The binder covers a stretch of β-strands, with the neighbouring loops and helices, on a DUF6292 domain-containing protein from Amycolatopsis. This surface mixes small and aromatic side chains with several acidic ones, and the 69-residue minibinder meets it with a helix, a loop and a strand.

Target: MPFTARPQIGPDLEFSTRLREYVHRVSVAIGVGWESCAVDTSSPATGYIAVDWRLPGHADRDVAVLWDETQGWSVAIETHSGEDLIVVALLGGSLTPDPSAVADFLADVRGGTLAAPGAPVVPLPRPDLTASLDRHAAAPLLS

Starting binder: MVERILRYLIKKAVGNDKDYEIYEYFDGDNLVVEVWHKRRIYVYIFPRDPDDPDKFNEPIIRRYPREGQ

Predicted starting complex, target first:
Amino acid sequence: MPFTARPQIGPDLEFSTRLREYVHRVSVAIGVGWESCAVDTSSPATGYIAVDWRLPGHADRDVAVLWDETQGWSVAIETHSGEDLIVVALLGGSLTPDPSAVADFLADVRGGTLAAPGAPVVPLPRPDLTASLDRHAAAPLLS
Amino acid sequence: MVERILRYLIKKAVGNDKDYEIYEYFDGDNLVVEVWHKRRIYVYIFPRDPDDPDKFNEPIIRRYPREGQ
Repeated sequence: MPFTARPQIGPDLEFSTRLREYVHRVSVAIGVGWESCAVDTSSPATGYIAVDWRLPGHADRDVAVLWDETQGWSVAIETHSGEDLIVVALLGGSLTPDPSAVADFLADVRGGTLAAPGAPVVPLPRPDLTASLDRHAAAPLLS
Repeated sequence: MVERILRYLIKKAVGNDKDYEIYEYFDGDNLVVEVWHKRRIYVYIFPRDPDDPDKFNEPIIRRYPREGQ
């Protein structure tokens, strides 16, 4: 057996796996695939989904769907250089809503009929966030 | 799509600091992008889609300390 560095199994791997799975379920719900997604678990943990549609009033800008462990889901436009993301709508409420709730939010933002955002997101400690993400992995696919 | 994802990852990794180097290469079917920044090396591995040779999927992200710094 060659001497090599072994991967370390710990809370970060479990969290990373569950966050990636959740973001992927949301991406499927909004009609995009793995090629449009990225998840970065360094603090604060974030998710990114690139979409190919544009927003009313911002037809010349690329659009990203973002997740952040402190702010939850949002929609952002990309600057001309692509260096910055400018949030134009926040979902609010839960950090880990059902993927269909995210899809409904995006349909409202795309249609220009955005309701006021829900209550500000309350951040969760990583173990509680991991448990919340796990509930989505267990329930929606076994109908 | 890789380009948009890379901009997002690099911006999160290095912020507004422009003092970094990028190296891009293929490792088999995978596109590998290394970002060498002050104290860290960020490695983004974009696996090629097994069903579409023109497509890359969600990247794997690795972070390494830079030589005993």

Every structure and outcome here is a model's prediction, and none is a laboratory measurement. Each trial changes the binder and is compared with the parent sequence, meaning the best design so far.

## Trial 1

Q: Binder Arg4 forms salt bridges with target Asp62 and Glu78 and hydrogen-bonds to the backbone of Val51 and Val63. Binder Glu58 pairs with target Arg20 and touches Trp34. What do R4I and E58L do?

A: They are predicted to be severely damaging, and the model cannot place the binder reliably. Neither hydrophobic replacement can form a salt bridge, which plausibly explains the loss, though either change could be responsible.

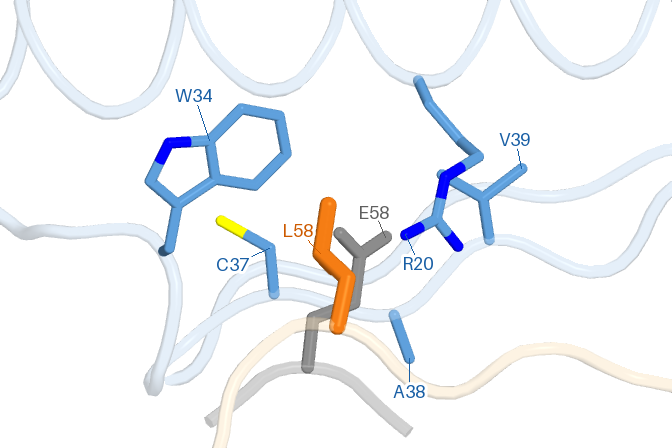
E58L near target Arg20 and Trp34, with the old side chain in gray, the new one in orange and target residues in blue. Each close-up shows one of several predicted models, with close polar atoms joined by dashes; the discussion ignores those that don't recur across predictions.

## Trial 2

Q: Neither Arg62 nor Pro65, in the binder's last strand, consistently touches the target. How do R62L and P65L fare?

A: They are predicted to be tolerated, with no real gain, so the parent sequence stays. Leu62 remains unengaged, while Leu65 and binder Arg63 make backbone hydrogen bonds with target Arg6 and Gln8, respectively. The contacts do not explain why this brings no advantage.

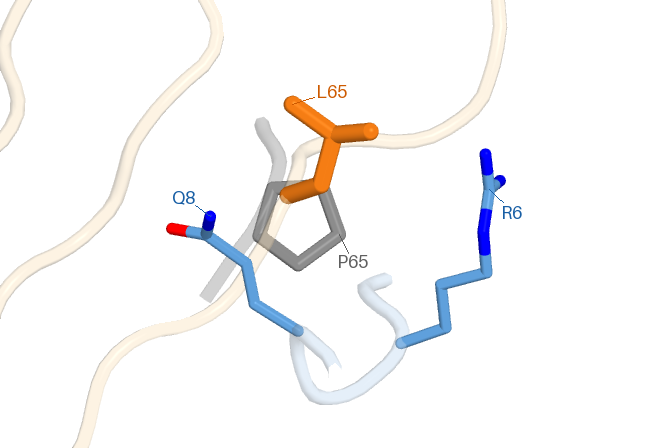
P65L beside target Arg6 and Gln8.

## Trial 3

Q: Binder Pro59 rests on target Ala38, and binder Ile61 on target Asp40. What follows from P59I and I61A?

A: The pair comes out behind in the prediction. Ile59 only grazes target Cys37 and Ala38, Ala61 has no lasting contact, and binder Tyr8 loses its hydrogen bond to the backbone of target Thr46. Looser packing along the target strand is a likely cause.

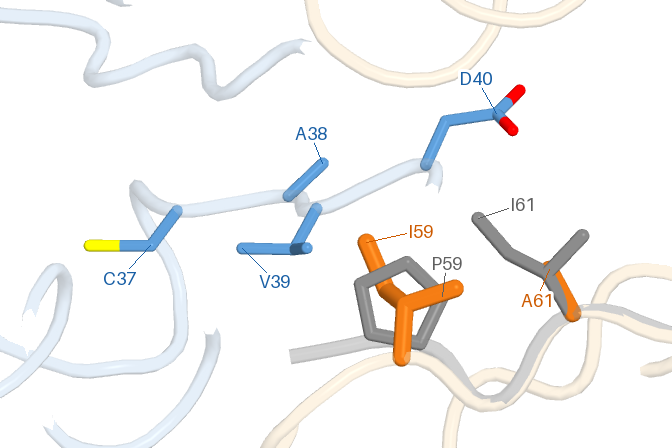
P59I and I61A along target Cys37 to Asp40.

## Trial 4

Q: Binder Met1 lies against target Ser36 and Ala50, and binder Arg63 makes a salt bridge with target Asp40. What about M1Q and R63T?

A: The prediction is essentially level, and neither change is kept. Gln1 touches target Glu35 and Ser36 and hydrogen-bonds to Asp52. Thr63 disengages, and binder Tyr8 loses contacts with target Thr46. The Arg63 salt bridge seems dispensable, unless the glutamine compensates.

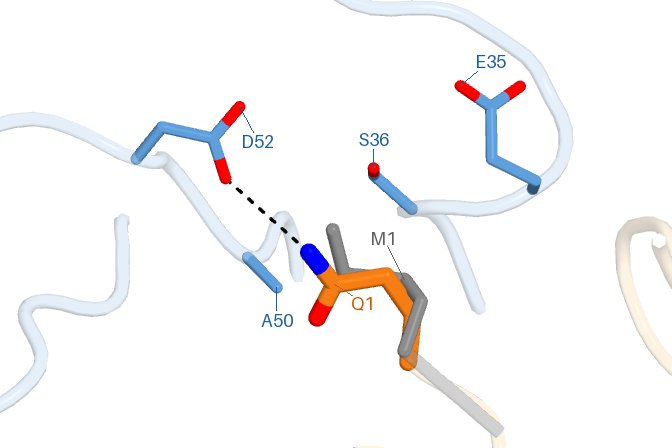
M1Q among target Glu35, Ser36, Ala50 and Asp52.

## Trial 5

Q: Tyr8, on the binder's helix, touches target Ala38 and Tyr48 and hydrogen-bonds to Thr46. Binder Glu58 pairs with target Arg20. Where do Y8E and E58A lead?

A: This design comes out ahead in the prediction and becomes the parent sequence. Glu8 touches only target Tyr48. Ala58 nestles against target Trp34 and Cys37, its backbone hydrogen-bonding to Arg20 and to the backbone of Trp34. Binder Ile5 and Leu9 also reach target Cys37 and Ala38, respectively. Smaller side chains may let the binder settle closer, although neither change is tested alone.

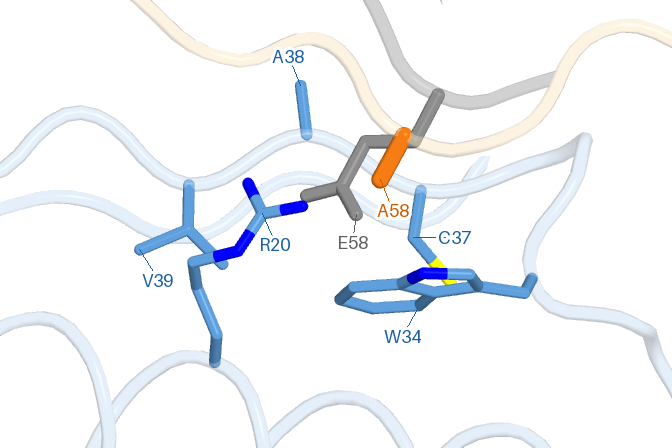
E58A beside target Arg20, Trp34 and Cys37.

## Trial 6

Q: Binder Ala58 now sits against target Trp34 and Cys37, while binder Arg62 brushes target Pro7 and Gln8. What is the effect of A58F and R62L?

A: The variant falls far behind in the prediction, with no dependable binding arrangement. R62L was tolerated in trial 2, albeit in another background, so suspicion falls on a phenylalanine ring crowding the loop's close approach.

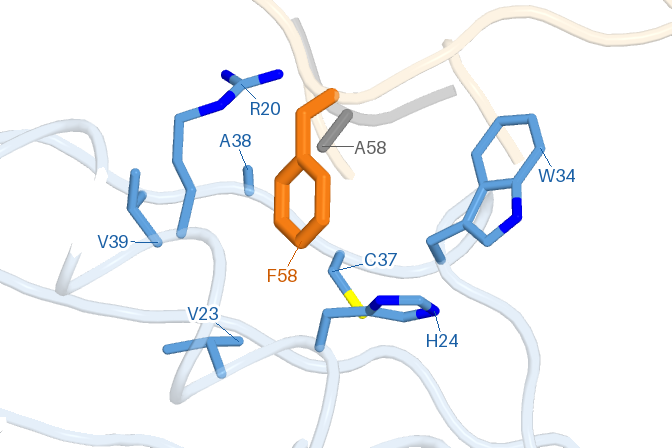
A58F near target Arg20, His24, Trp34 and Cys37.

## Trial 7

Q: Binder Lys12 forms a salt bridge with target Asp40 and hydrogen-bonds to Ser42, Thr46 and nearby backbone. Binder Ile61 also touches target Asp40. How does the model judge K12Q and I61V?

A: They are predicted to be highly damaging, leaving the binder's position uncertain. Glutamine lacks the reach and charge that suit lysine to this cluster of oxygen atoms. The shorter valine may contribute too.

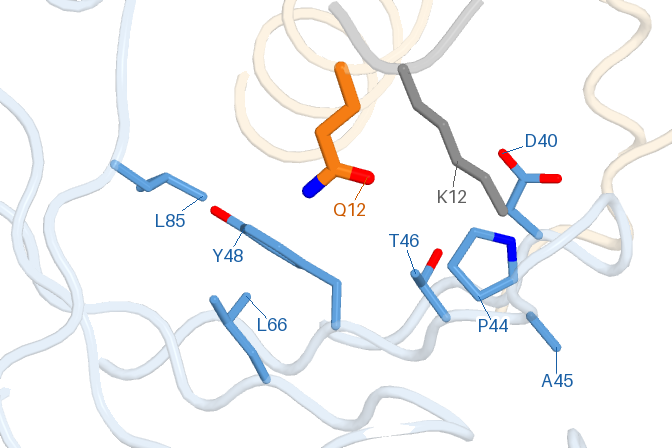
K12Q near target Asp40, Pro44 and Thr46.

## Trial 8

Q: Binder Met1 covers target Ser36 and Ala50, and binder Lys11 pairs with target Asp84. What happens with M1N and K11T?

A: The design comes out far behind in the prediction, and no convincing complex emerges. Position 1 accepted a polar residue in trial 4, which points tentatively to the lost Lys11 salt bridge, though asparagine is shorter than the glutamine tried there.

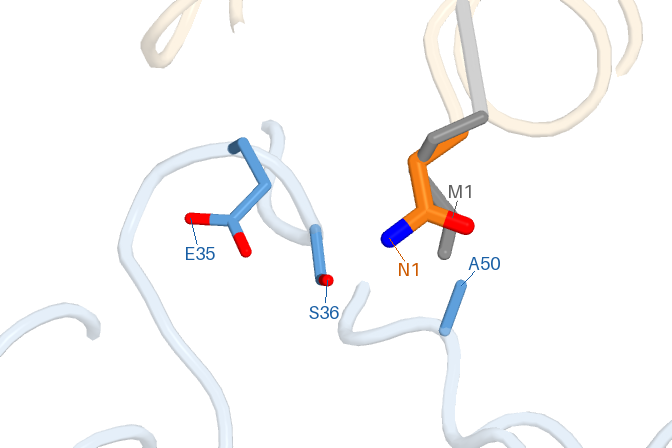
M1N, overlaid on the parent sequence's pose, near target Glu35, Ser36 and Ala50.

## Trial 9

Q: In the binder's loop, Lys55 makes a salt bridge with target Glu35, and Ala58 bonds through its backbone to target Arg20 and Trp34. How do K55I and A58D turn out?

A: A large loss is predicted, with no well-defined placement. Isoleucine cannot pair with target Glu35. Glutamate worked at position 58 in the starting binder, so charge alone is a poor explanation there, but the shorter aspartate might hold its charge too near the target backbone.

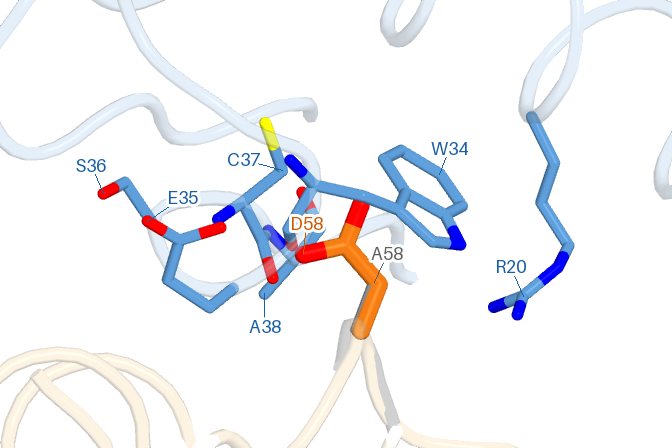
A58D, overlaid on the parent sequence's pose, near target Arg20, Trp34 and Cys37.

## Trial 10

Q: Binder Lys12 reaches into the polar site around target Asp40, and binder Glu34, in the second strand, touches target Phe3. What comes of K12M and E34F?

A: These changes are predicted to be very damaging, and the model finds no trustworthy fit. Methionine approximates lysine's shape but lacks its charged, hydrogen-bonding tip. As in trial 7, that tip seems important, although E34F could share the blame.

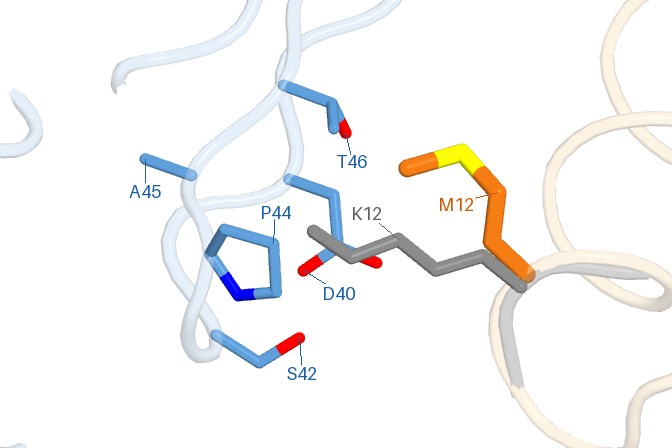
K12M, overlaid on the parent sequence's pose, near target Asp40, Ser42 and Thr46.

## Trial 11

Q: Binder Arg4 bridges target Asp62 and Glu78, while binder Tyr64 touches target Phe3 and Ala5. What do R4F and Y64F bring?

A: The pair lands far behind in the prediction, without a reliable docking position. Phenylalanine offers nothing to the acids and backbone oxygens that arginine engaged, making R4F the likelier cause, though Tyr64 also loses its hydroxyl.

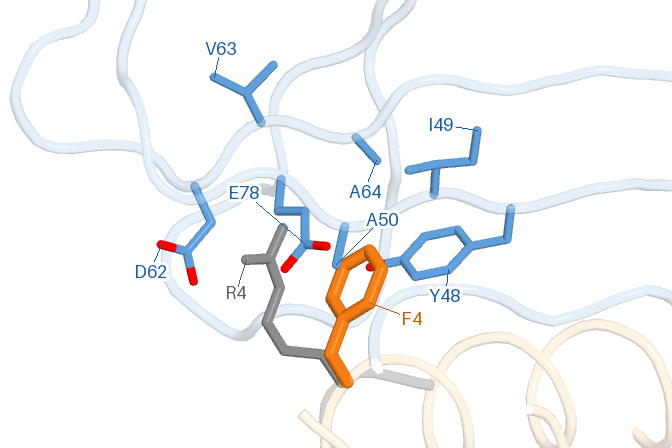
R4F, overlaid on the parent sequence's pose, near target Ala50, Asp62 and Glu78.

## Trial 12

Q: Binder Arg4 pairs with target Asp62 and Glu78. Binder Pro59 rests on target Ala38, its backbone bonded to Arg20. What is the result of R4E and P59R?

A: Heavy damage is predicted, and the binder has no settled position. Both changes could create repulsion, with Glu4 facing the target's acids and Arg59 lying near its Arg20.

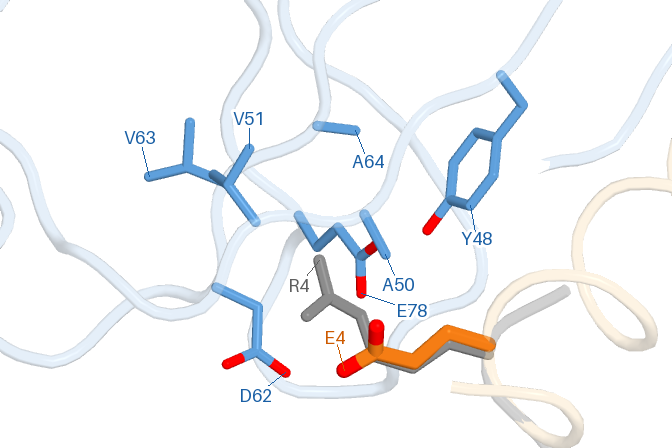
R4E, overlaid on the parent sequence's pose, near target Asp62 and Glu78.

## Trial 13

Q: Binder Arg4 contacts both acids and backbone on the target, whereas binder Phe56 only skims target Glu35. How do R4K and F56Q compare with the parent sequence?

A: They come out far behind in the prediction, again with no credible complex. Lysine keeps the charge, so the site may need arginine's broad guanidinium group, which donates hydrogen bonds in several directions. Losing Phe56 could also unsettle the binder's own loop.

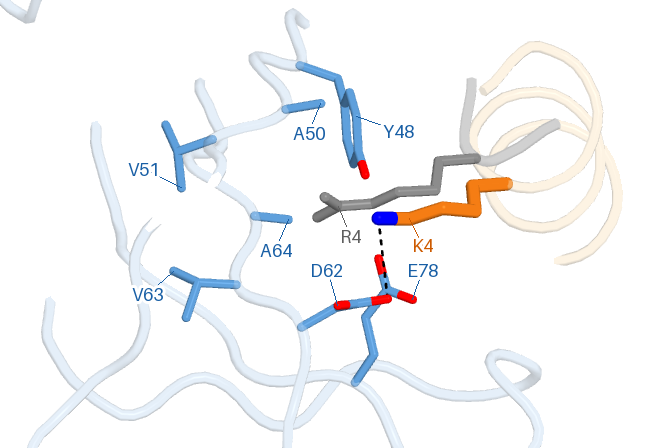
R4K near target Val51, Asp62, Val63 and Glu78.

## Trial 14

Q: Arg40, in the binder's third strand, has no regular target partner, and binder Arg62 brushes target Pro7 and Gln8. What do R40L and R62E do?

A: Together they are predicted to be advantageous, and both pass into the parent sequence. Leu40 meets target Ile9, and Glu62 rests against target Gln8. Binder Arg63 gains a backbone hydrogen bond with target Ile9, while binder Tyr64 trades target Ala5 for Thr4 and Gln8. A hydrophobic partner for Ile9 and less positive charge near Arg6 may both help hold the target's N-terminal segment.

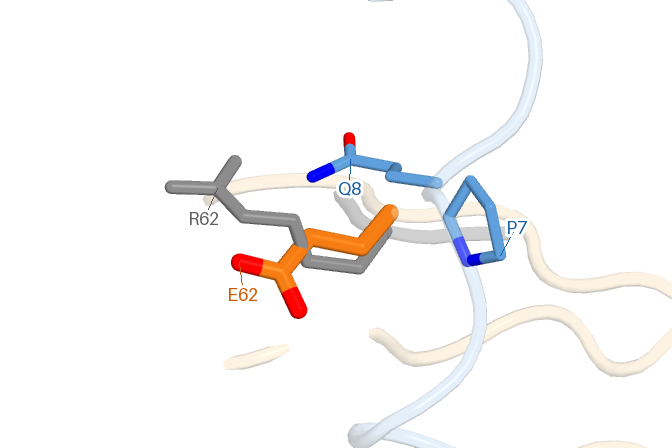
R62E beside target Pro7 and Gln8.

## Trial 15

Q: Binder Arg7 pairs with target Glu78 and touches Gly82, and binder Leu40 lies against target Ile9. What follows from R7K and L40R?

A: This variant comes out behind in the prediction. Lys7 only grazes target Gly82 and Glu83, and Arg40 makes no stable contact. Binder Trp36 and Val43 lose target Phe3, and binder Glu62 loses target Gln8. The missing salt bridge and the looser N-terminal segment probably both matter.

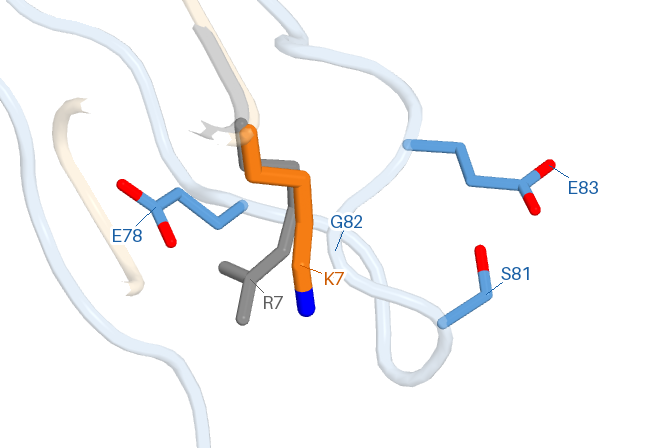
R7K near target Glu78, Gly82 and Glu83.

## Trial 16

Q: Binder Tyr64 touches target Phe3, Thr4 and Gln8, while binder Arg66 has slight contact with target Arg6. How do Y64F and R66A fare?

A: They are predicted to be damaging and are not kept. Neither new residue stays in contact. Binder Glu34 and Trp36 lose target Phe3, and binder Leu40 loses target Ile9. Tyrosine's hydroxyl may help organize this region, although the contacts show no hydrogen bond from it and R66A could contribute.

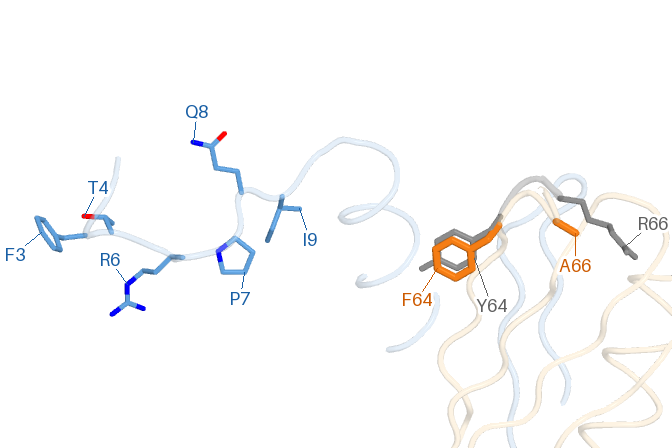
Y64F and R66A beside target Phe3, Thr4, Arg6 and Gln8.

## What the target wants

The best design is the one from trial 14, which carries Y8E, R40L, E58A and R62E. It comes out far ahead of the starting binder in the prediction, with a confidently modelled interface.

Final binder: MVERILRELIKKAVGNDKDYEIYEYFDGDNLVVEVWHKRLIYVYIFPRDPDDPDKFNAPIIERYPREGQ

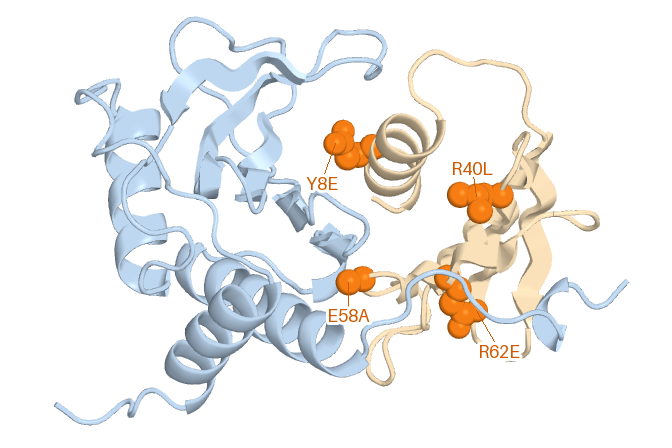
The whole final complex, with the target in pale blue, the binder in pale orange and side chains that differ from the start as orange spheres.

Because changes came in pairs, each position's role is an inference. On the binder's helix, the predictions favor positive side chains facing the target's acids: Arg4 for Asp62 and Glu78, Arg7 for Glu78, Lys11 for Asp84 and Lys12 for Asp40. Position 8 can do without an aromatic ring.

In the binder's loop, they favor Lys55 opposite target Glu35, and a small Ala58 followed by Pro59, whose backbone can approach target Arg20 and Trp34. On the strands, they favor hydrophobic Leu40 against target Ile9, Ile61 against Asp40, Glu62 beside Gln8 and Tyr64 against Phe3.

The predictions argue against removing the helix's positive charges, swapping its Arg4 or Arg7 for lysine, placing a bulky hydrophobic residue or aspartate at position 58, and loosening the hold on the target's N-terminal segment.